# Refining a minibinder against an HTH-type transcriptional regulator

The target is an HTH-type transcriptional regulator from Methanomicrobiaceae.

Target sequence: MKQPSIMALEDEFIRMFQTGIAGATEHDALSSWLMARLFIEPGEMAMADLAEEAGYSLASVSNKCQMLERTQRIVKRTRPGTRKIYLYAQKDLVATFMRQLEQLRHTQTRVVMKEIPTIIERYQTEDMPEELEERIAILQGMYDDMKEIDGIITDMLERLTDVGGARNG

Starting binder sequence: DILARFQRYFVQQIRQLKQELIDAANNGDDVDEEDVDDKEVAYLFFADSFQVLALFQPDPKIKAELAREFLEAVS

Predicted starting complex, target first:
């Protein structure tokens, strides 16, 4: 049985989240509502309770939560002795941002930095057509850009590590 | 500004994936569900990546421009 002041605070936070830029990036109103509702909830929520509160089917909520889980913003948990699925939103934004930056580096910048030199070496010869030279130059530029971006991401991760370490307590 | 160019690349990816998802929803009786799921995951990944990079964008004018471009892409 929830106090009226708690309900009012939750509603105000959810409305703020949905009208802000963070809520605008969610694909739809249900996804933004789910993220906000779980974020303000201190503990885990059963998915069925979340669906009832949202006024949506369990299937719809399950589908949206699957997408939110893939971006590592929420976690699904089960408990011994029940088939219920519980949901929890990560409150540690520093850890969340670090995981997102690591995934970005792993899937985009490091892949490009690994593959492009081997492609250039395979096709670069002494007597290249002008069209091939132009394309190799584009690839070299892409490599150089990714190397610089990788350095920036490394600096971001170092700064976030310092924030996380300084705020342990 | 290399960070802004990287963020604009993500906006381009978001626009392309959104259009592909719209196309699949409108015309796909025989749509590969795994392919659609992969595109939705990629769409959300690029949207999240844009937002985290935006936290580190130091120039407020560039930050506002990129936010506008992003909001148009996701709307």
């Amino acid at each position: 049985m929830k106090q009226p002041s708690i309900m009012a605070l939750e509603d105000e936070f959810i409305r703020m989240f949905q009208t802000g830029i963070a809520g605008a990036t969610e694909h739809d109103a249900l996804s933004s509502w789910l993220m906000a509702r779980l974020f303000i909830e201190p503990g885990e929520m059963a998915m069925a309770d979340l669906a009832e509160e949202a006024g949506y089917s369990l299937a719809s909520v399950s589908n949206k939560c699957q997408m939110l889980e893939r971006t590592q913003r929420i976690v699904k948990r089960t408990r011994p002795g029940t088939r219920k699925i519980y949901l929890y939103a990560q409150k540690d934004l520093v850890a969340t941002f670090m995981r997102q930056l690591e995934q970005l580096r792993h899937t985009q910048t490091r892949v490009v930095m690994k593959e492009i030199p081997t492609i250039i070496e395979r096709y670069q010869t002494e007597d290249m057509p002008e069209e091939l030279e132009e394309r190799i130059a584009i690839l070299q530029g892409m490599y150089d850009d990714m190397k610089e971006i990788d350095g920036i991401i490394t600096d971001m991760l170092e700064r976030l590590t310092d924030v996380g370490g300084a705020r342990n307590g | 500004d290399i960070l802004a160019r990287f963020q604009r690349y993500f906006v381009q990816q978001i626009r392309q994936l959104k259009q592909e998802l719209i196309d699949a929803a409108n015309n796909g009786d025989d749509v590969d569900e795994e392919d659609v799921d992969d595109k939705e995951v990629a769409y959300l990944f690029f949207a999240d990546s844009f937002q985290v990079l935006a936290l580190f964008q130091p120039d407020p004018k560039i930050k506002a421009e990129l936010a506008r471009e992003f909001l148009e892409a996701v709307s």

All structures and outcomes here are predicted computationally, not measured by experiment.

## Candidate 1: F56→I

F56→I, in binder helix 2, scores below the starting design, which remains the parent. The phenylalanine lies against target M156, R159 and L160, whereas the isoleucine variant cannot be placed reliably. A shorter, β-branched side chain may cover this patch poorly.

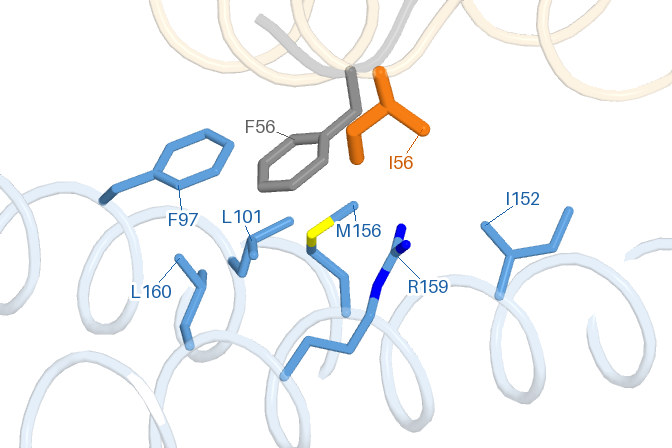
F56→I near target M156, R159 and L160, with the old side chain gray, the new one orange and target residues blue. These views use one predicted model apiece and draw its polar contacts as dashes; a bond that most other predictions lack is treated as absent in the text.

## Candidate 2: L55→I

L55→I, in helix 2, leaves predicted affinity about the same and is not kept. Both isomers touch target F97, suggesting that this hydrophobic contact is insensitive to where the side chain branches.

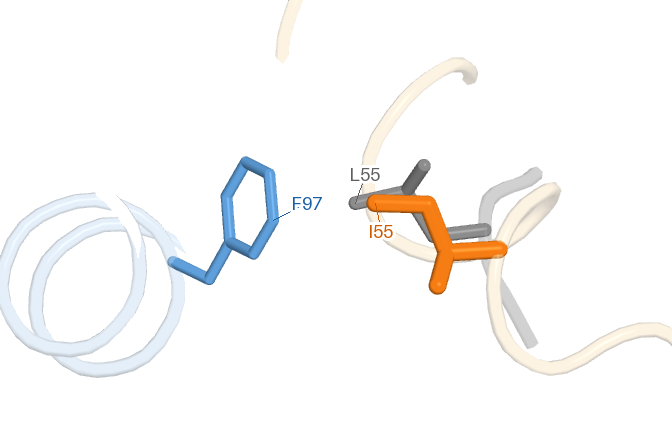
L55→I beside target F97.

## Candidate 3: L55→F

L55→F scores about level with the parent, so leucine stays. The ring also meets target F97, while binder V41 adds contacts with target M67 and T71. Extra hydrophobic bulk here apparently offers little.

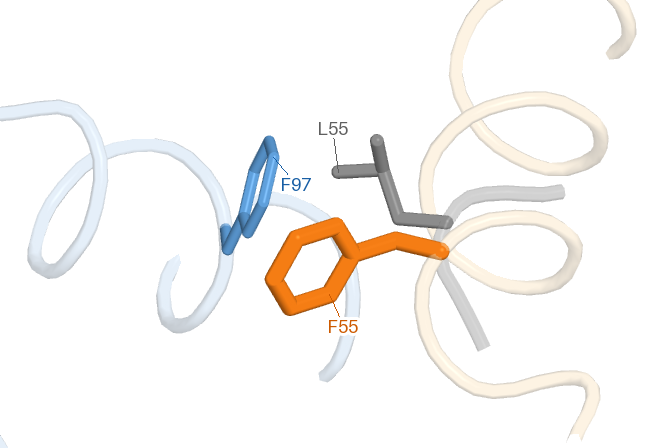
L55→F beside target F97.

## Candidate 4: F6→A

F6→A, in helix 1, is roughly neutral in the calculation and is not adopted. Phenylalanine nestles among target L104, T109, M146 and I149. Alanine only grazes I149, and binder L53 loses touch with target L104. The contacts do not explain why removing so much packing costs so little.

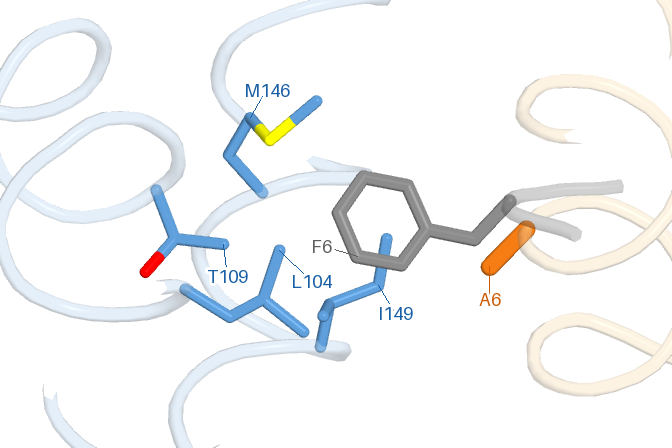
F6→A among target L104, T109, M146 and I149.

## Candidate 5: F10→W

F10→W, in helix 1, brings a large predicted loss and is discarded. Phenylalanine rests on target L104, but with tryptophan the binding arrangement is uncertain. The larger indole may not fit the available space.

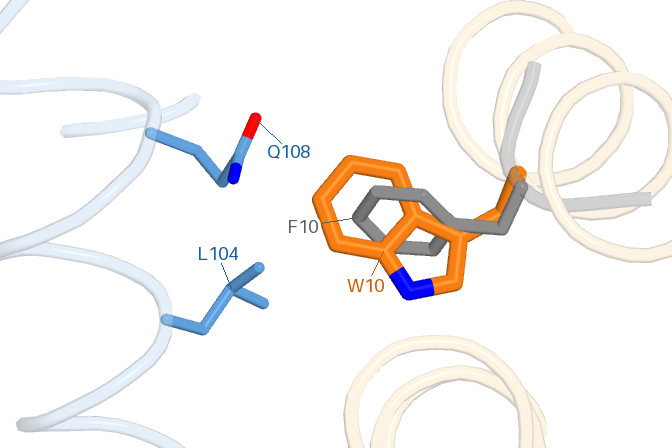
F10→W near target L104 and Q108, with the variant overlaid on the parent's pose.

## Candidate 6: E40→F

E40→F, in helix 2, is strongly disfavored by the calculation, and the parent stands. Glutamate lies against target M67, while the variant has no dependable placement. Although aromatic rings often pair well with methionine, this site may need a flexible or polar side chain.

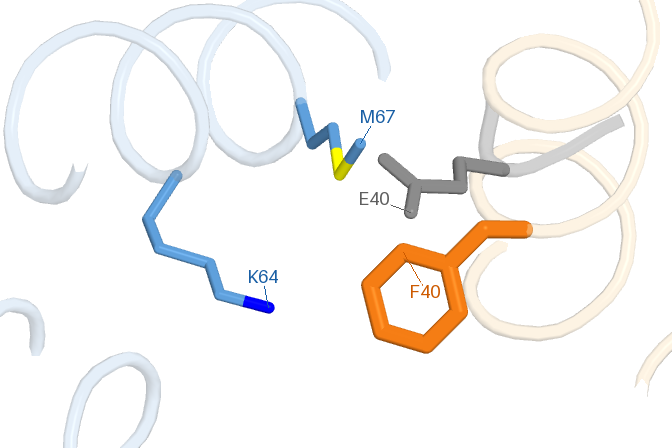
E40→F near target K64 and M67.

## Candidate 7: F10→H

F10→H scores above the parent and takes its place. A hydrophobic contact with target L104 gives way to a hydrogen bond with target Q108. Histidine is compact and polar, so it plausibly satisfies the glutamine amide without the bulk of tryptophan.

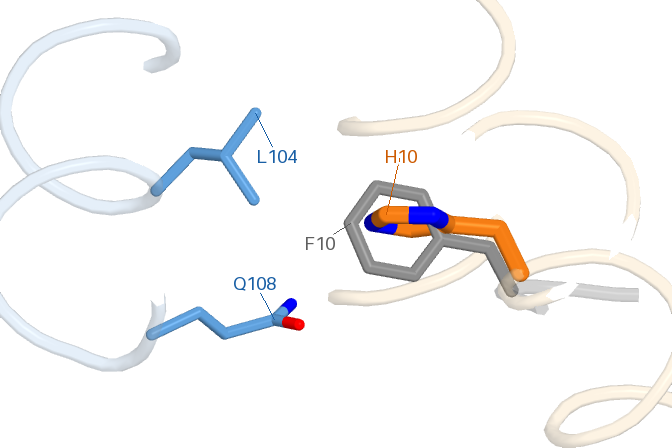
F10→H near target L104 and Q108.

## Candidate 8: E40→K

With E40→K, predicted affinity is higher, and lysine joins H10 in the parent. Like glutamate, it lies against target M67, and binder V74 recovers a contact with target A24 seen in the starting design. Both flexible, charged side chains seem to fit better than phenylalanine, but the contacts do not clearly explain lysine's advantage.

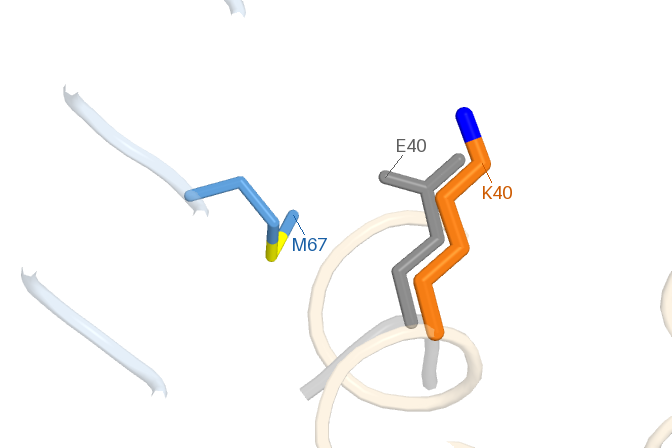
E40→K beside target M67.

## Candidate 9: V52→L

V52→L, in helix 2, is predicted to destabilize the complex and is dropped. Valine sits against target F97 and L101; leucine keeps both and also reaches Q100. The longer side chain may crowd a site that valine already fills.

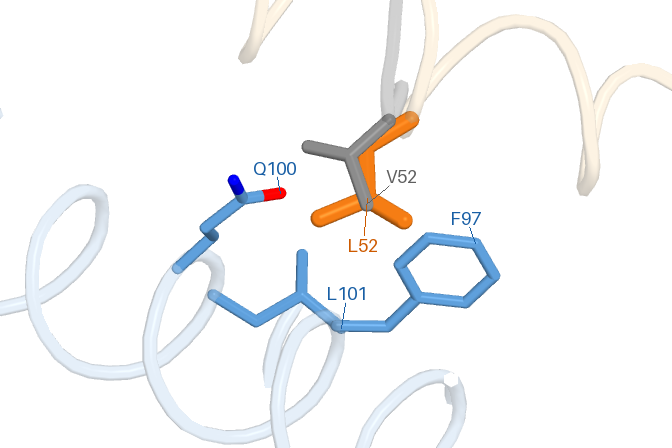
V52→L among target F97, Q100 and L101.

## Candidate 10: I2→Y

I2→Y, in helix 1, gives a predicted loss, so isoleucine stays. Isoleucine touches target D145, E148 and I149. Tyrosine keeps the acidic neighbors and hydrogen-bonds to D145, but loses I149. Binder A47 and V52 also pick up target T25 and Q100, respectively. The hydrophobic contact with I149 may be worth more than these additions.

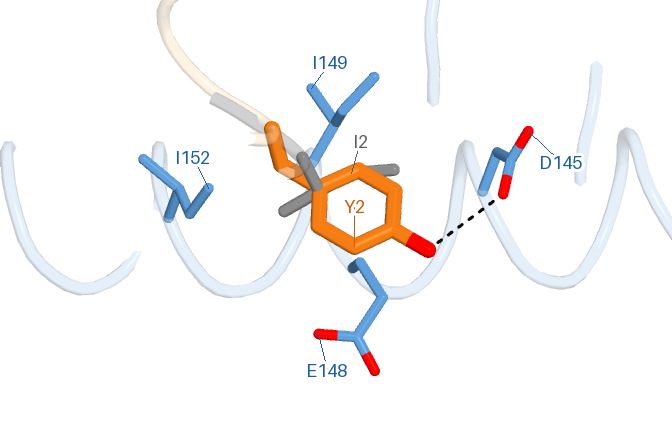
I2→Y near target D145, E148, I149 and I152.

## Candidate 11: F56→L

Predicted affinity is lower with F56→L, which is not kept. Leucine retains target M156 but trades R159 and L160 for L101 and I152. Other contacts shift too: binder L3 moves from target M156 to I152, binder F6 gains target T109 and M146, and binder F45 and S49 lose target L104. Since isoleucine also scores below phenylalanine, the ring's reach and flat face probably matter.

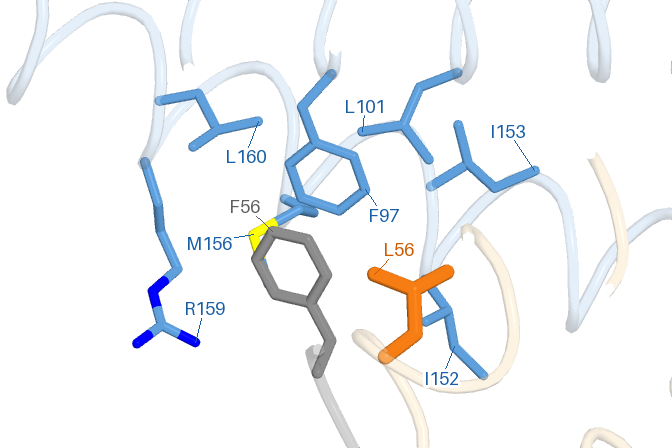
F56→L near target L101, I152, M156, R159 and L160.

## Candidate 12: S49→Y

S49→Y, in helix 2, is predicted to stabilize the complex and is carried forward with H10 and K40. Serine touches only target L104. Tyrosine keeps that contact, leans against target Q103 and hydrogen-bonds to it. Binder H10 regains its hydrogen bond to target Q108, absent from the parent's model, while binder F45 shifts from target L104 and Q108 to T71 and Q72. A ring with a polar tip seems well matched to neighboring leucine and glutamine side chains.

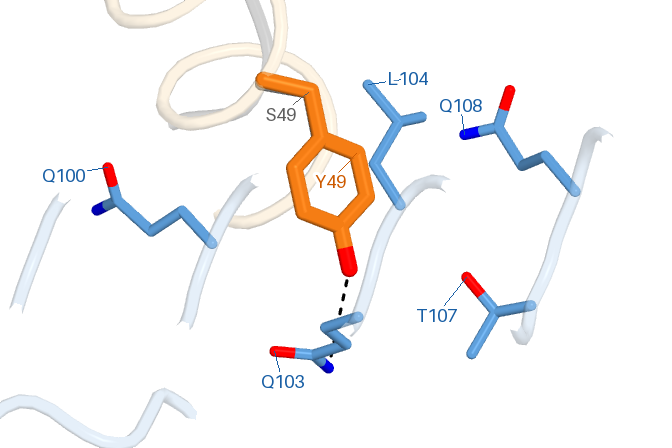
S49→Y near target Q100, Q103, L104, T107 and Q108.

## Candidate 13: Y49→V

Y49→V scores far below the new parent, so tyrosine is retained. Valine holds target L104 but loses both the packing and the hydrogen bond with Q103. Binder H10 loses its bond to target Q108, binder F45 returns from target T71 and Q72 to L104, and binder V52 gains target Q100. Together, serine and valine suggest that touching L104 cannot replace tyrosine's reach to Q103.

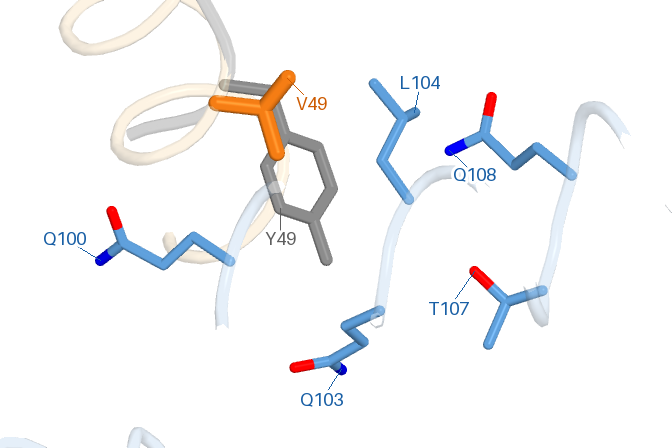
Y49→V near target Q100, Q103, L104, T107 and Q108.

## Candidate 14: Y43→L

Y43→L, in helix 2, brings no clear predicted gain or loss, and the parent is unchanged. Tyrosine just brushes target T25, whereas leucine meets target H27. Binder K40 and L44 also reach H27, with K40 forming a backbone hydrogen bond, while binder V74 loses target A24. These changes may offset one another.

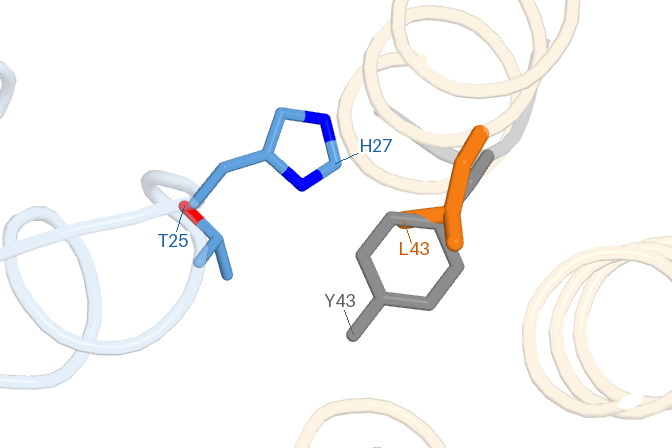
Y43→L near target T25 and H27.

## Candidate 15: F45→V

F45→V, in helix 2, is neither favored nor disfavored by the calculation and is not adopted. The ring touches target T71, Q72 and Q103, while valine makes no lasting contact with the target. That packing, which shifts between candidates, apparently contributes little.

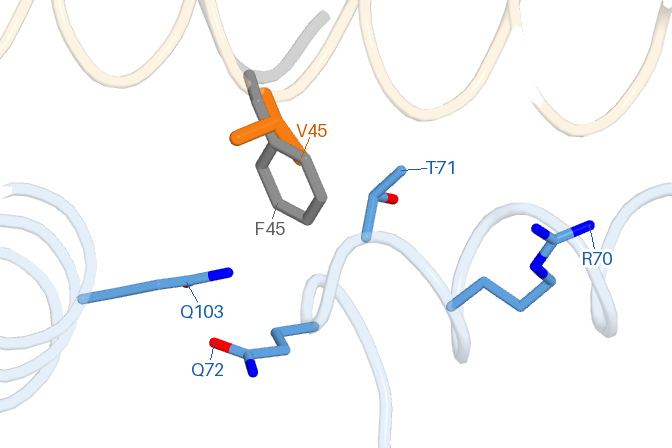
F45→V near target R70, T71, Q72 and Q103.

## Candidate 16: L53→I

L53→I, in helix 2, scores about the same as the parent, which is kept. Leucine spans target L104 and M156, while isoleucine touches only L104. The M156 contact may be dispensable because binder L3 and F56 also cover that methionine.

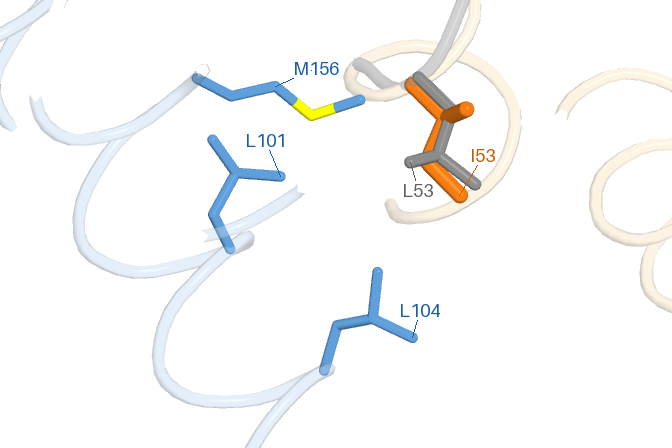
L53→I near target L101, L104 and M156.

## The resulting design: F10→H, E40→K and S49→Y

The best design overall is candidate 12, which combines F10→H, E40→K and S49→Y. It scores far above the starting design, and its interface is predicted with confidence.

Final binder sequence: DILARFQRYHVQQIRQLKQELIDAANNGDDVDEEDVDDKKVAYLFFADYFQVLALFQPDPKIKAELAREFLEAVS

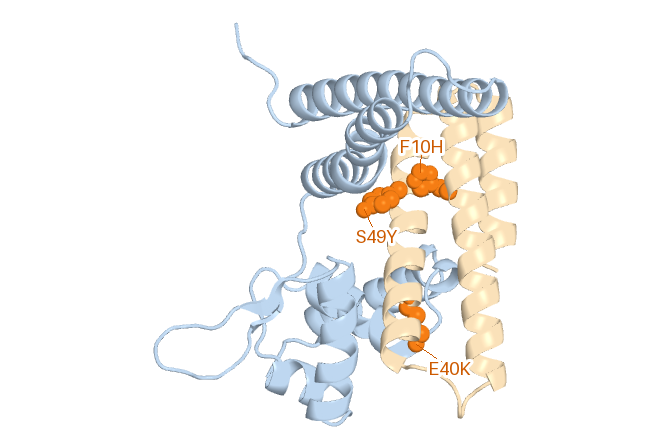
The final complex, with the target pale blue, the binder pale orange and the side chains changed by F10→H, E40→K and S49→Y as orange spheres.

## What this target wants from a binder

The predictions favor an interface carried mainly by binder helix 2. Its clearest preferences are tyrosine at 49, bridging target Q103 and L104; compact valine at 52, against target F97 and L101; and phenylalanine at 56, spanning target M156, R159 and L160. At position 40, beside target M67, they favor a flexible, charged side chain, with lysine ahead of glutamate. On helix 1, they favor a small polar ring at 10 that can hydrogen-bond to target Q108, and isoleucine at 2 to meet target I149.

Modelled salt bridges join binder R5, D38 and D48 to target D145, R70 and R73, respectively, although no candidate tests their value. Binder positions 6, 43, 45, 53 and 55 tolerate the substitutions tried, without predicted benefit.

The calculations disfavor tryptophan at 10, phenylalanine at 40 and valine at 49 most strongly, followed by tyrosine at 2, leucine at 52 and either leucine or isoleucine at 56. Added contacts alone do not assure a predicted gain: matching each side chain's size and polarity to its site appears to count for more.